Side-chain replacements in a nanobody against an AbrB/MazE/SpoVT family protein

The target, a bacterial AbrB/MazE/SpoVT family DNA-binding domain-containing protein: MIDGSGRMEFDDVEVIRDANLILMCRVGTKVVAVPPLRMLPGTTIARMGDRGRLVLPREVALNLGLV

The starting binder, a nanobody (VHH): QVQLVESGGGLVQPGGSLRLSCAASGFTFSDNDMTWVRQAPGKGPEWIAVILSDGESYRTDSTKGRFTISRDNAKNTLYLQMTSLKPEDTALYYCAKAKDKSSREYYRGPGTQVTVSS

The site centred on target residues Arg17 to Met24, two strand segments joined by a loop. The binder's CDR2 faced target Arg17, Ile22 and Met24, its CDR3 reached target Asn20, Leu21, Pro36 and Leu37, and its framework extended to the target helix bearing Asn63. All structures and binding effects described here were computed, not measured.

Each variant was compared with its parent, the best design up to that point. Residues belong to the binder unless marked as the target's, and numbering is sequential along each chain rather than by an antibody scheme.

Variant 1. Leu52Tyr and Tyr106Asn replaced a CDR2 leucine that grazed target Arg17 and Ala19 and a CDR3 tyrosine that rested against target Leu37. The interface was predicted to be less stable, and the parent was kept. The binder could not be placed reliably, so contacts offered no explanation, and neither replacement could be singled out.

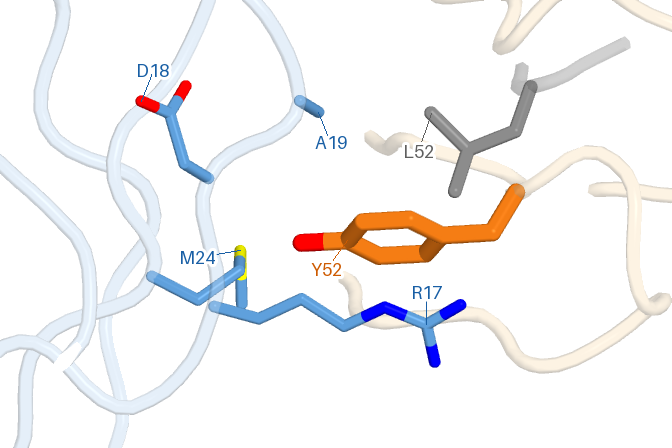
Leu52Tyr, with the old side chain in gray, the new one in orange, and target Arg17, Ala19 and Met24 in blue. The close-ups each come from a single predicted structure, whose polar contacts are dashed; the description keeps to bonds found in a majority of the models.

Variant 2. Arg104Val removed a CDR3 arginine that formed a salt bridge with target Asp18, hydrogen-bonded to the target backbone at Asn20 and Ala46, and lay against target Pro36 and Leu37. The variant ranked below the parent for predicted binding. Its placement was uncertain, but a short, nonpolar valine presumably could not supply those polar bonds.

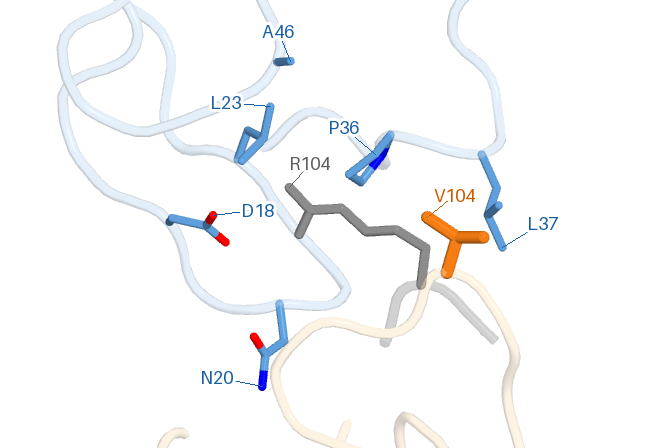
Arg104Val laid onto the parent's pose, near target Asp18, Asn20, Pro36 and Leu37.

Variant 3. Leu52Phe changed only the leucine that skimmed target Arg17 and Ala19. The variant was predicted to be much the stronger binder and became the parent. Phe52 packed against target Arg17, Ala19 and Met24, suggesting that the broad ring covered a surface that leucine had left underfilled. Elsewhere, Trp47 reached target Leu37, Asp61 met target Leu64 and Asp100 gained a backbone hydrogen bond to target Asn20, although Thr35 loosened from target Leu21.

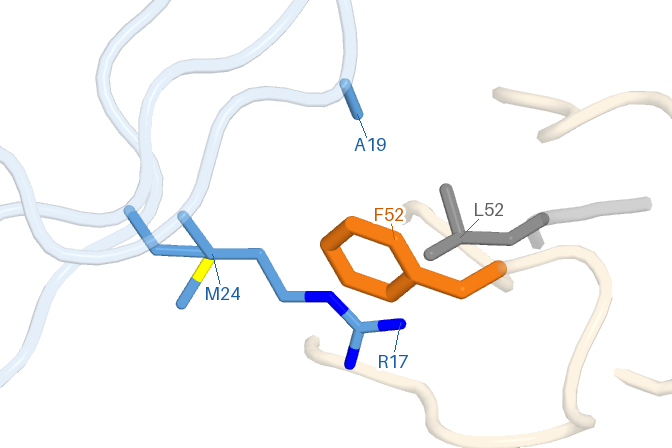
Leu52Phe beside target Arg17, Ala19 and Met24.

Variant 4. Asp33Leu and Ala98Ser altered a CDR1 aspartate lying against target Ala19 and a CDR3 alanine lying against target Asn20 and Leu21. The pair was expected to leave the binder holding less tightly and was dropped. Both new residues kept the same partners, while Arg104 lost its packing against target Asn20. These small shifts did not clearly explain the result.

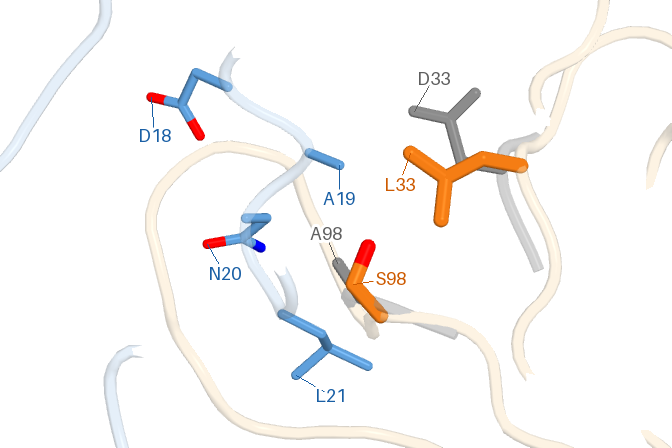
Asp33Leu and Ala98Ser beside target Ala19, Asn20 and Leu21.

Variant 5. Ser102Asp and Arg104Lys replaced a CDR3 serine at the edge of target Asn20 and the arginine bonded to target Asp18, Asn20 and Ala46. Modelled binding was far weaker than in the parent. Asp102 stayed peripheral, Lys104 merely brushed target Leu37, and framework contacts with target Leu37, Arg38 and Asn63 were lost. Losing the arginine's bonds was a likely cause, though the aspartate may have contributed.

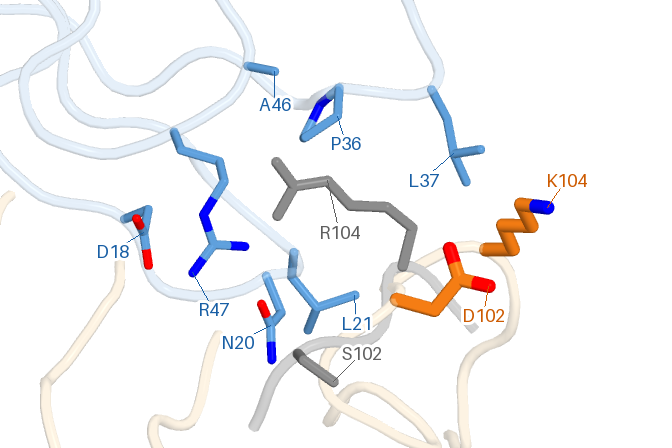
Ser102Asp and Arg104Lys near target Asp18, Asn20, Leu37 and Ala46.

Variant 6. Ser57Thr and Ser102Asn changed a CDR2 serine with no lasting target contact and the serine that grazed target Asn20. The computed interface was more stable, and both replacements were carried forward. Thr57 still had no steady partner and Asn102 remained marginal, so the contacts neither explained the gain nor assigned it to either replacement.

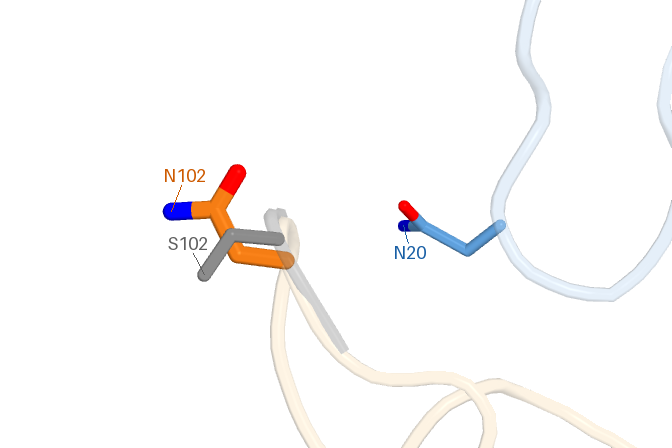
Ser102Asn beside target Asn20.

Variant 7. Arg104Phe put an aromatic ring in place of the arginine that bonded to target Asp18, Asn20 and Ala46. Set against the parent, the variant ranked far lower for predicted binding. Phe104 preserved the packing against target Asn20, Pro36 and Leu37 but none of the polar bonds, and framework hydrogen bonds to target Arg38 and Asn63 were lost. Packing alone was apparently insufficient here.

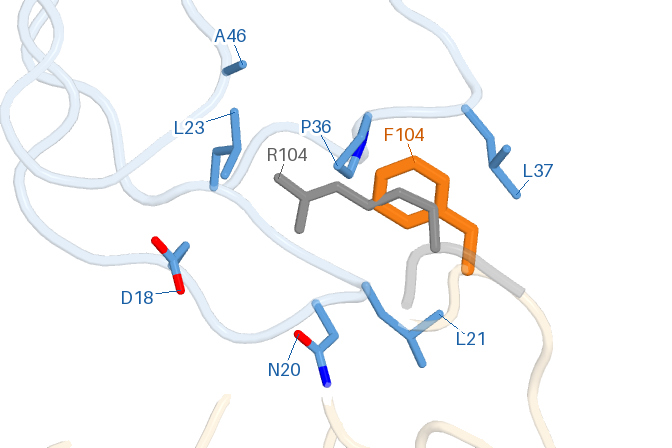
Arg104Phe among target Asp18, Asn20, Pro36 and Leu37.

Variant 8. Thr35Leu enlarged a CDR1 residue in light contact with target Leu21 and Ile22. The variant was modelled as by far the weaker binder. Leu35 settled against both, but Val50 lost target Ile22, Trp47 lost target Leu37, and Tyr58 gained target Val31 and Val32. The added bulk probably shifted the binder, improving local packing at its neighbours' expense.

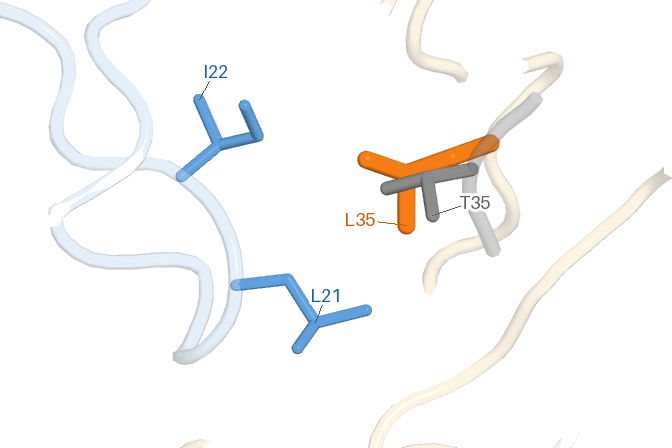
Thr35Leu beside target Leu21 and Ile22.

Variant 9. Asp100Asn and Arg104Phe replaced a CDR3 aspartate with a backbone hydrogen bond to target Asn20 and the arginine spanning target Asp18 and Ala46. Together they were predicted to loosen binding greatly. Asn100 only skimmed target Asn20, and Phe104 lay against target Pro36 and Leu37 without polar bonds. Given variant 7, the phenylalanine could have accounted for the loss, leaving the asparagine's effect unknown.

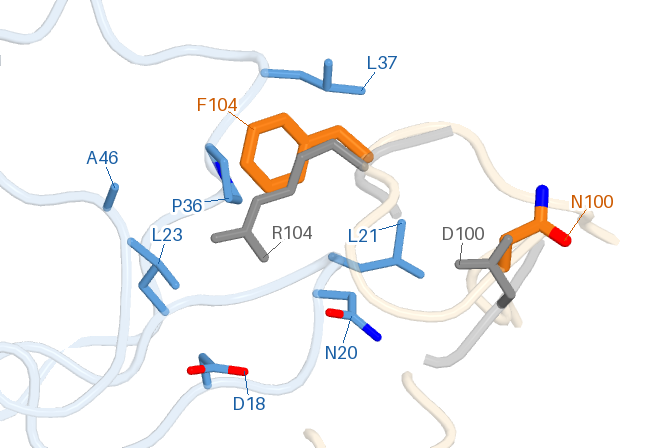
Asp100Asn and Arg104Phe near target Asp18, Asn20, Pro36 and Leu37.

Variant 10. Ser103His replaced a CDR3 serine that lightly met target Asn20 and Leu21. The computed association was weaker than the parent's. His103 grazed only target Asn20, while packing was lost between Ala98 and target Leu21 and between Arg104 and target Asn20. The bulky ring may have disturbed the seating of CDR3.

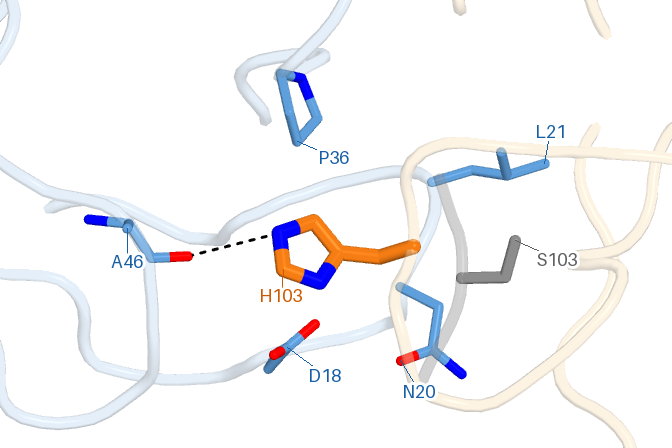
Ser103His near target Asn20 and Leu21.

Variant 11. Lys101Val exchanged a CDR3 lysine that had only slight contact with target Asn20. The interface was predicted to be about as stable as before, and the parent was retained. Val101 was equally peripheral, which suggested that neither the length nor the charge of lysine mattered much.

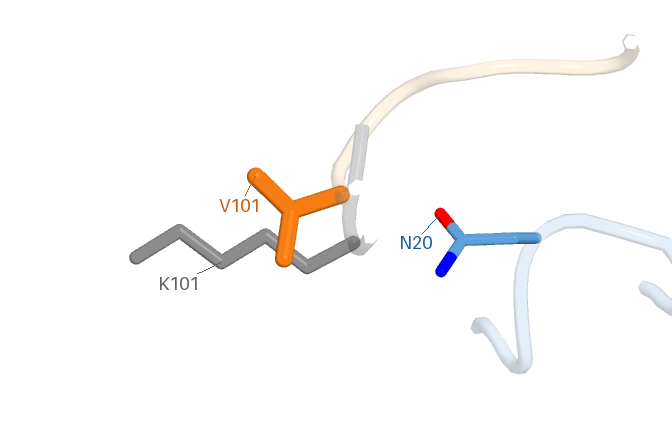
Lys101Val beside target Asn20.

Variant 12. Arg104Lys, now alone, replaced the arginine bonded to target Asp18, Asn20 and Ala46. In predicted binding, the variant fell far below the parent. Of the arginine's contacts, Lys104 kept only target Leu37, and the framework again lost bonds. Positive charge was apparently not enough: arginine's flat guanidinium group reaches farther and offers more hydrogen-bond donors than lysine's amine.

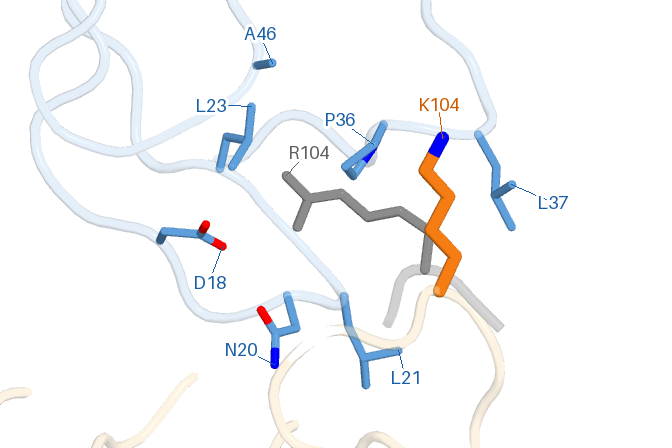
Arg104Lys among target Asp18, Asn20, Leu37 and Ala46.

Variant 13. Phe52Leu and Lys101Ser replaced the ring covering target Arg17, Ala19 and Met24 and the lysine bordering target Asn20. The variant was predicted to be a much weaker binder than its parent. No dependable arrangement of the complex emerged. Variants 3 and 11 pointed to the missing ring as the likelier cause, although Lys101Ser was not tested alone.

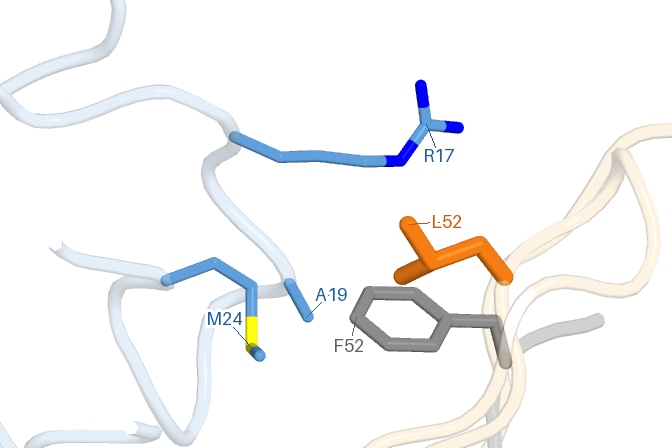
Phe52Leu beside target Arg17, Ala19 and Met24.

Variant 14. Asn102Ile substituted a branched, nonpolar residue for the asparagine that brushed target Asn20. It was expected to tighten binding and was carried forward. Ile102 made a backbone hydrogen bond to target Arg47. Arg104 gained a hydrogen bond to target Asn20 but gave up its packing there and its salt bridge with target Asp18. Because isoleucine's side chain cannot form hydrogen bonds, it probably acted by favoring a different loop conformation.

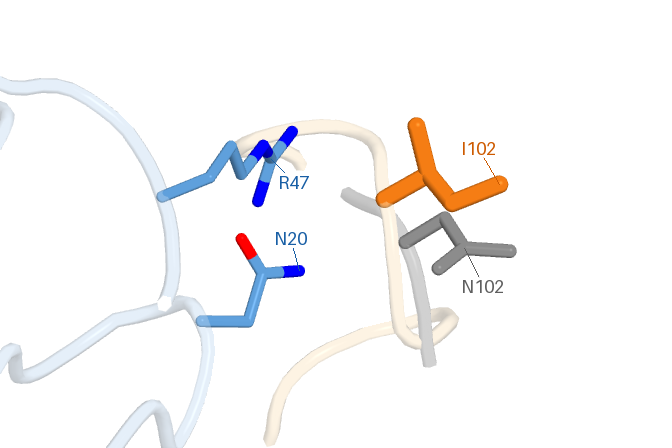
Asn102Ile near target Asn20 and Arg47.

Variant 15. Ala98Ser added a hydroxyl to the alanine resting against target Asn20 and Leu21. Modelled binding was about as strong as in the parent, which was kept. Ser98 gained a hydrogen bond to target Asn20 but lost target Leu21, seemingly an even trade. This cast suspicion on Asp33Leu in variant 4, although the parent had since changed.

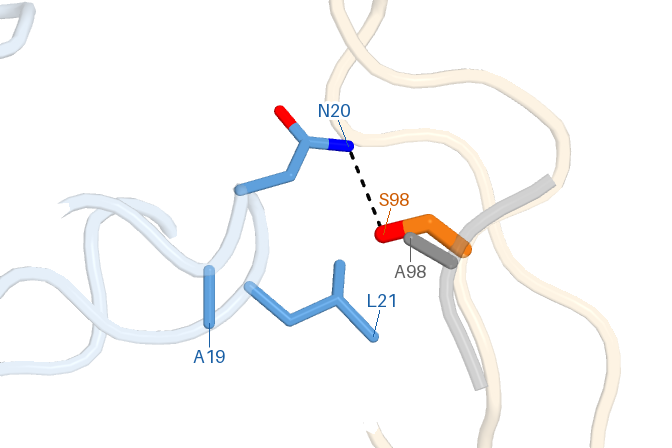
Ala98Ser beside target Ala19, Asn20 and Leu21.

Variant 16. Glu56Arg replaced a CDR2 glutamate that formed a salt bridge with target Arg17. The resulting interface was computed to be less stable. Arg56 sat close to the same target arginine, so an attraction had probably become a repulsion.

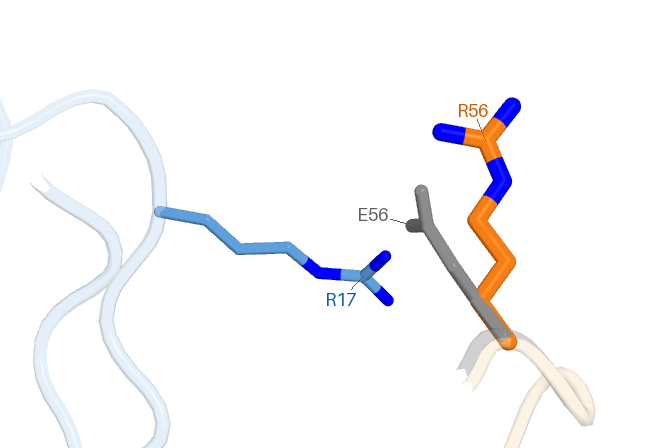
Glu56Arg beside target Arg17.

Variant 17. Arg104Gln replaced the arginine, which now hydrogen-bonded to target Asn20 and Ala46, lay against target Pro36 and Leu37, and sat near the like charge of target Arg47. The variant ranked far behind the parent for predicted binding. It could not be positioned with confidence, but the shorter, neutral amide presumably failed to reproduce arginine's bonding.

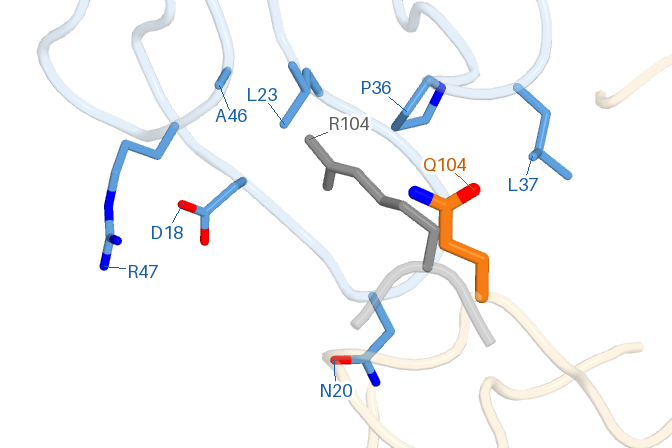
Arg104Gln among target Asn20, Pro36, Leu37, Ala46 and Arg47.

Variant 18. Asp33Tyr and Ile102Thr changed the aspartate against target Ala19 and the isoleucine whose backbone bonded to target Arg47. The variant was computed to be much the weaker binder. Tyr33 packed against target Ala19 and Asn20 and hydrogen-bonded to their backbone, whereas Thr102 lost target Arg47 and only grazed target Asn20. Either replacement could have been responsible, and the added contacts did not prevent the decline.

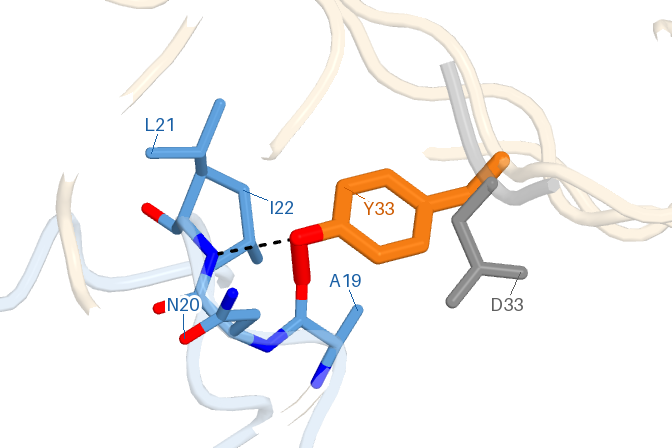
Asp33Tyr beside target Ala19, Asn20, Leu21 and Ile22.

Variant 19. Asp100Gly removed the side chain of a residue whose backbone bonded to target Asn20. The replacement was predicted to loosen binding and was not kept. Gly100 preserved that bond, Lys101 gained a similar one, and Arg104 traded a hydrogen bond to target Asn20 for its former salt bridge with target Asp18. The contacts gave no clear explanation, though glycine may have made the loop more flexible and costlier to order.

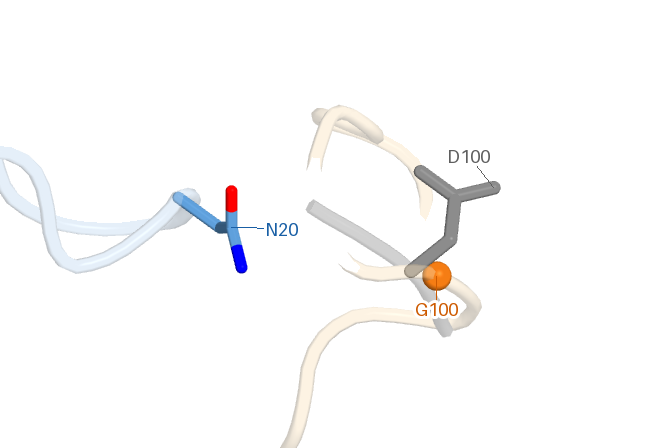
Asp100Gly beside target Asn20.

The best design was variant 14, which ranked far above the start for predicted binding, with moderate confidence in its modelled interface. It carried Leu52Phe, Ser57Thr and Ser102Ile, the last by way of asparagine.

Its sequence: QVQLVESGGGLVQPGGSLRLSCAASGFTFSDNDMTWVRQAPGKGPEWIAVIFSDGETYRTDSTKGRFTISRDNAKNTLYLQMTSLKPEDTALYYCAKAKDKISREYYRGPGTQVTVSS

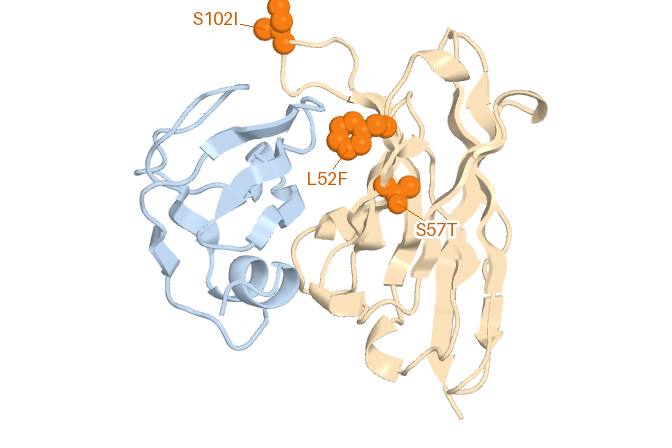
The whole final complex, with the target in pale blue, the binder in pale orange and the side chains that differ from the start as orange spheres.

Against this target, the predictions favored two anchors. One was phenylalanine at position 52, covering target Arg17, Ala19 and Met24; tyrosine there was tried only within an unfavorable pair. The other was arginine at 104, hydrogen-bonded to the target backbone at Asn20 and Ala46 and packed against target Pro36 and Leu37. Valine, phenylalanine, lysine and glutamine all fell short there, although the salt bridge with target Asp18 appeared dispensable.

Around these anchors, the predictions favored isoleucine at 102 and an acidic residue at 56, which joined Asp54 in pairing with target Arg17. The best design also retained nonpolar packing from Trp47, Val50, Tyr58 and Tyr106, and framework hydrogen bonds to target Arg38 and Asn63, though none of these was tested in isolation. Serine was tolerated at 98 and valine at 101. The predictions weighed against added bulk at 35 and 103, positive charge at 56, glycine at 100 and, less certainly, leucine or tyrosine at 33.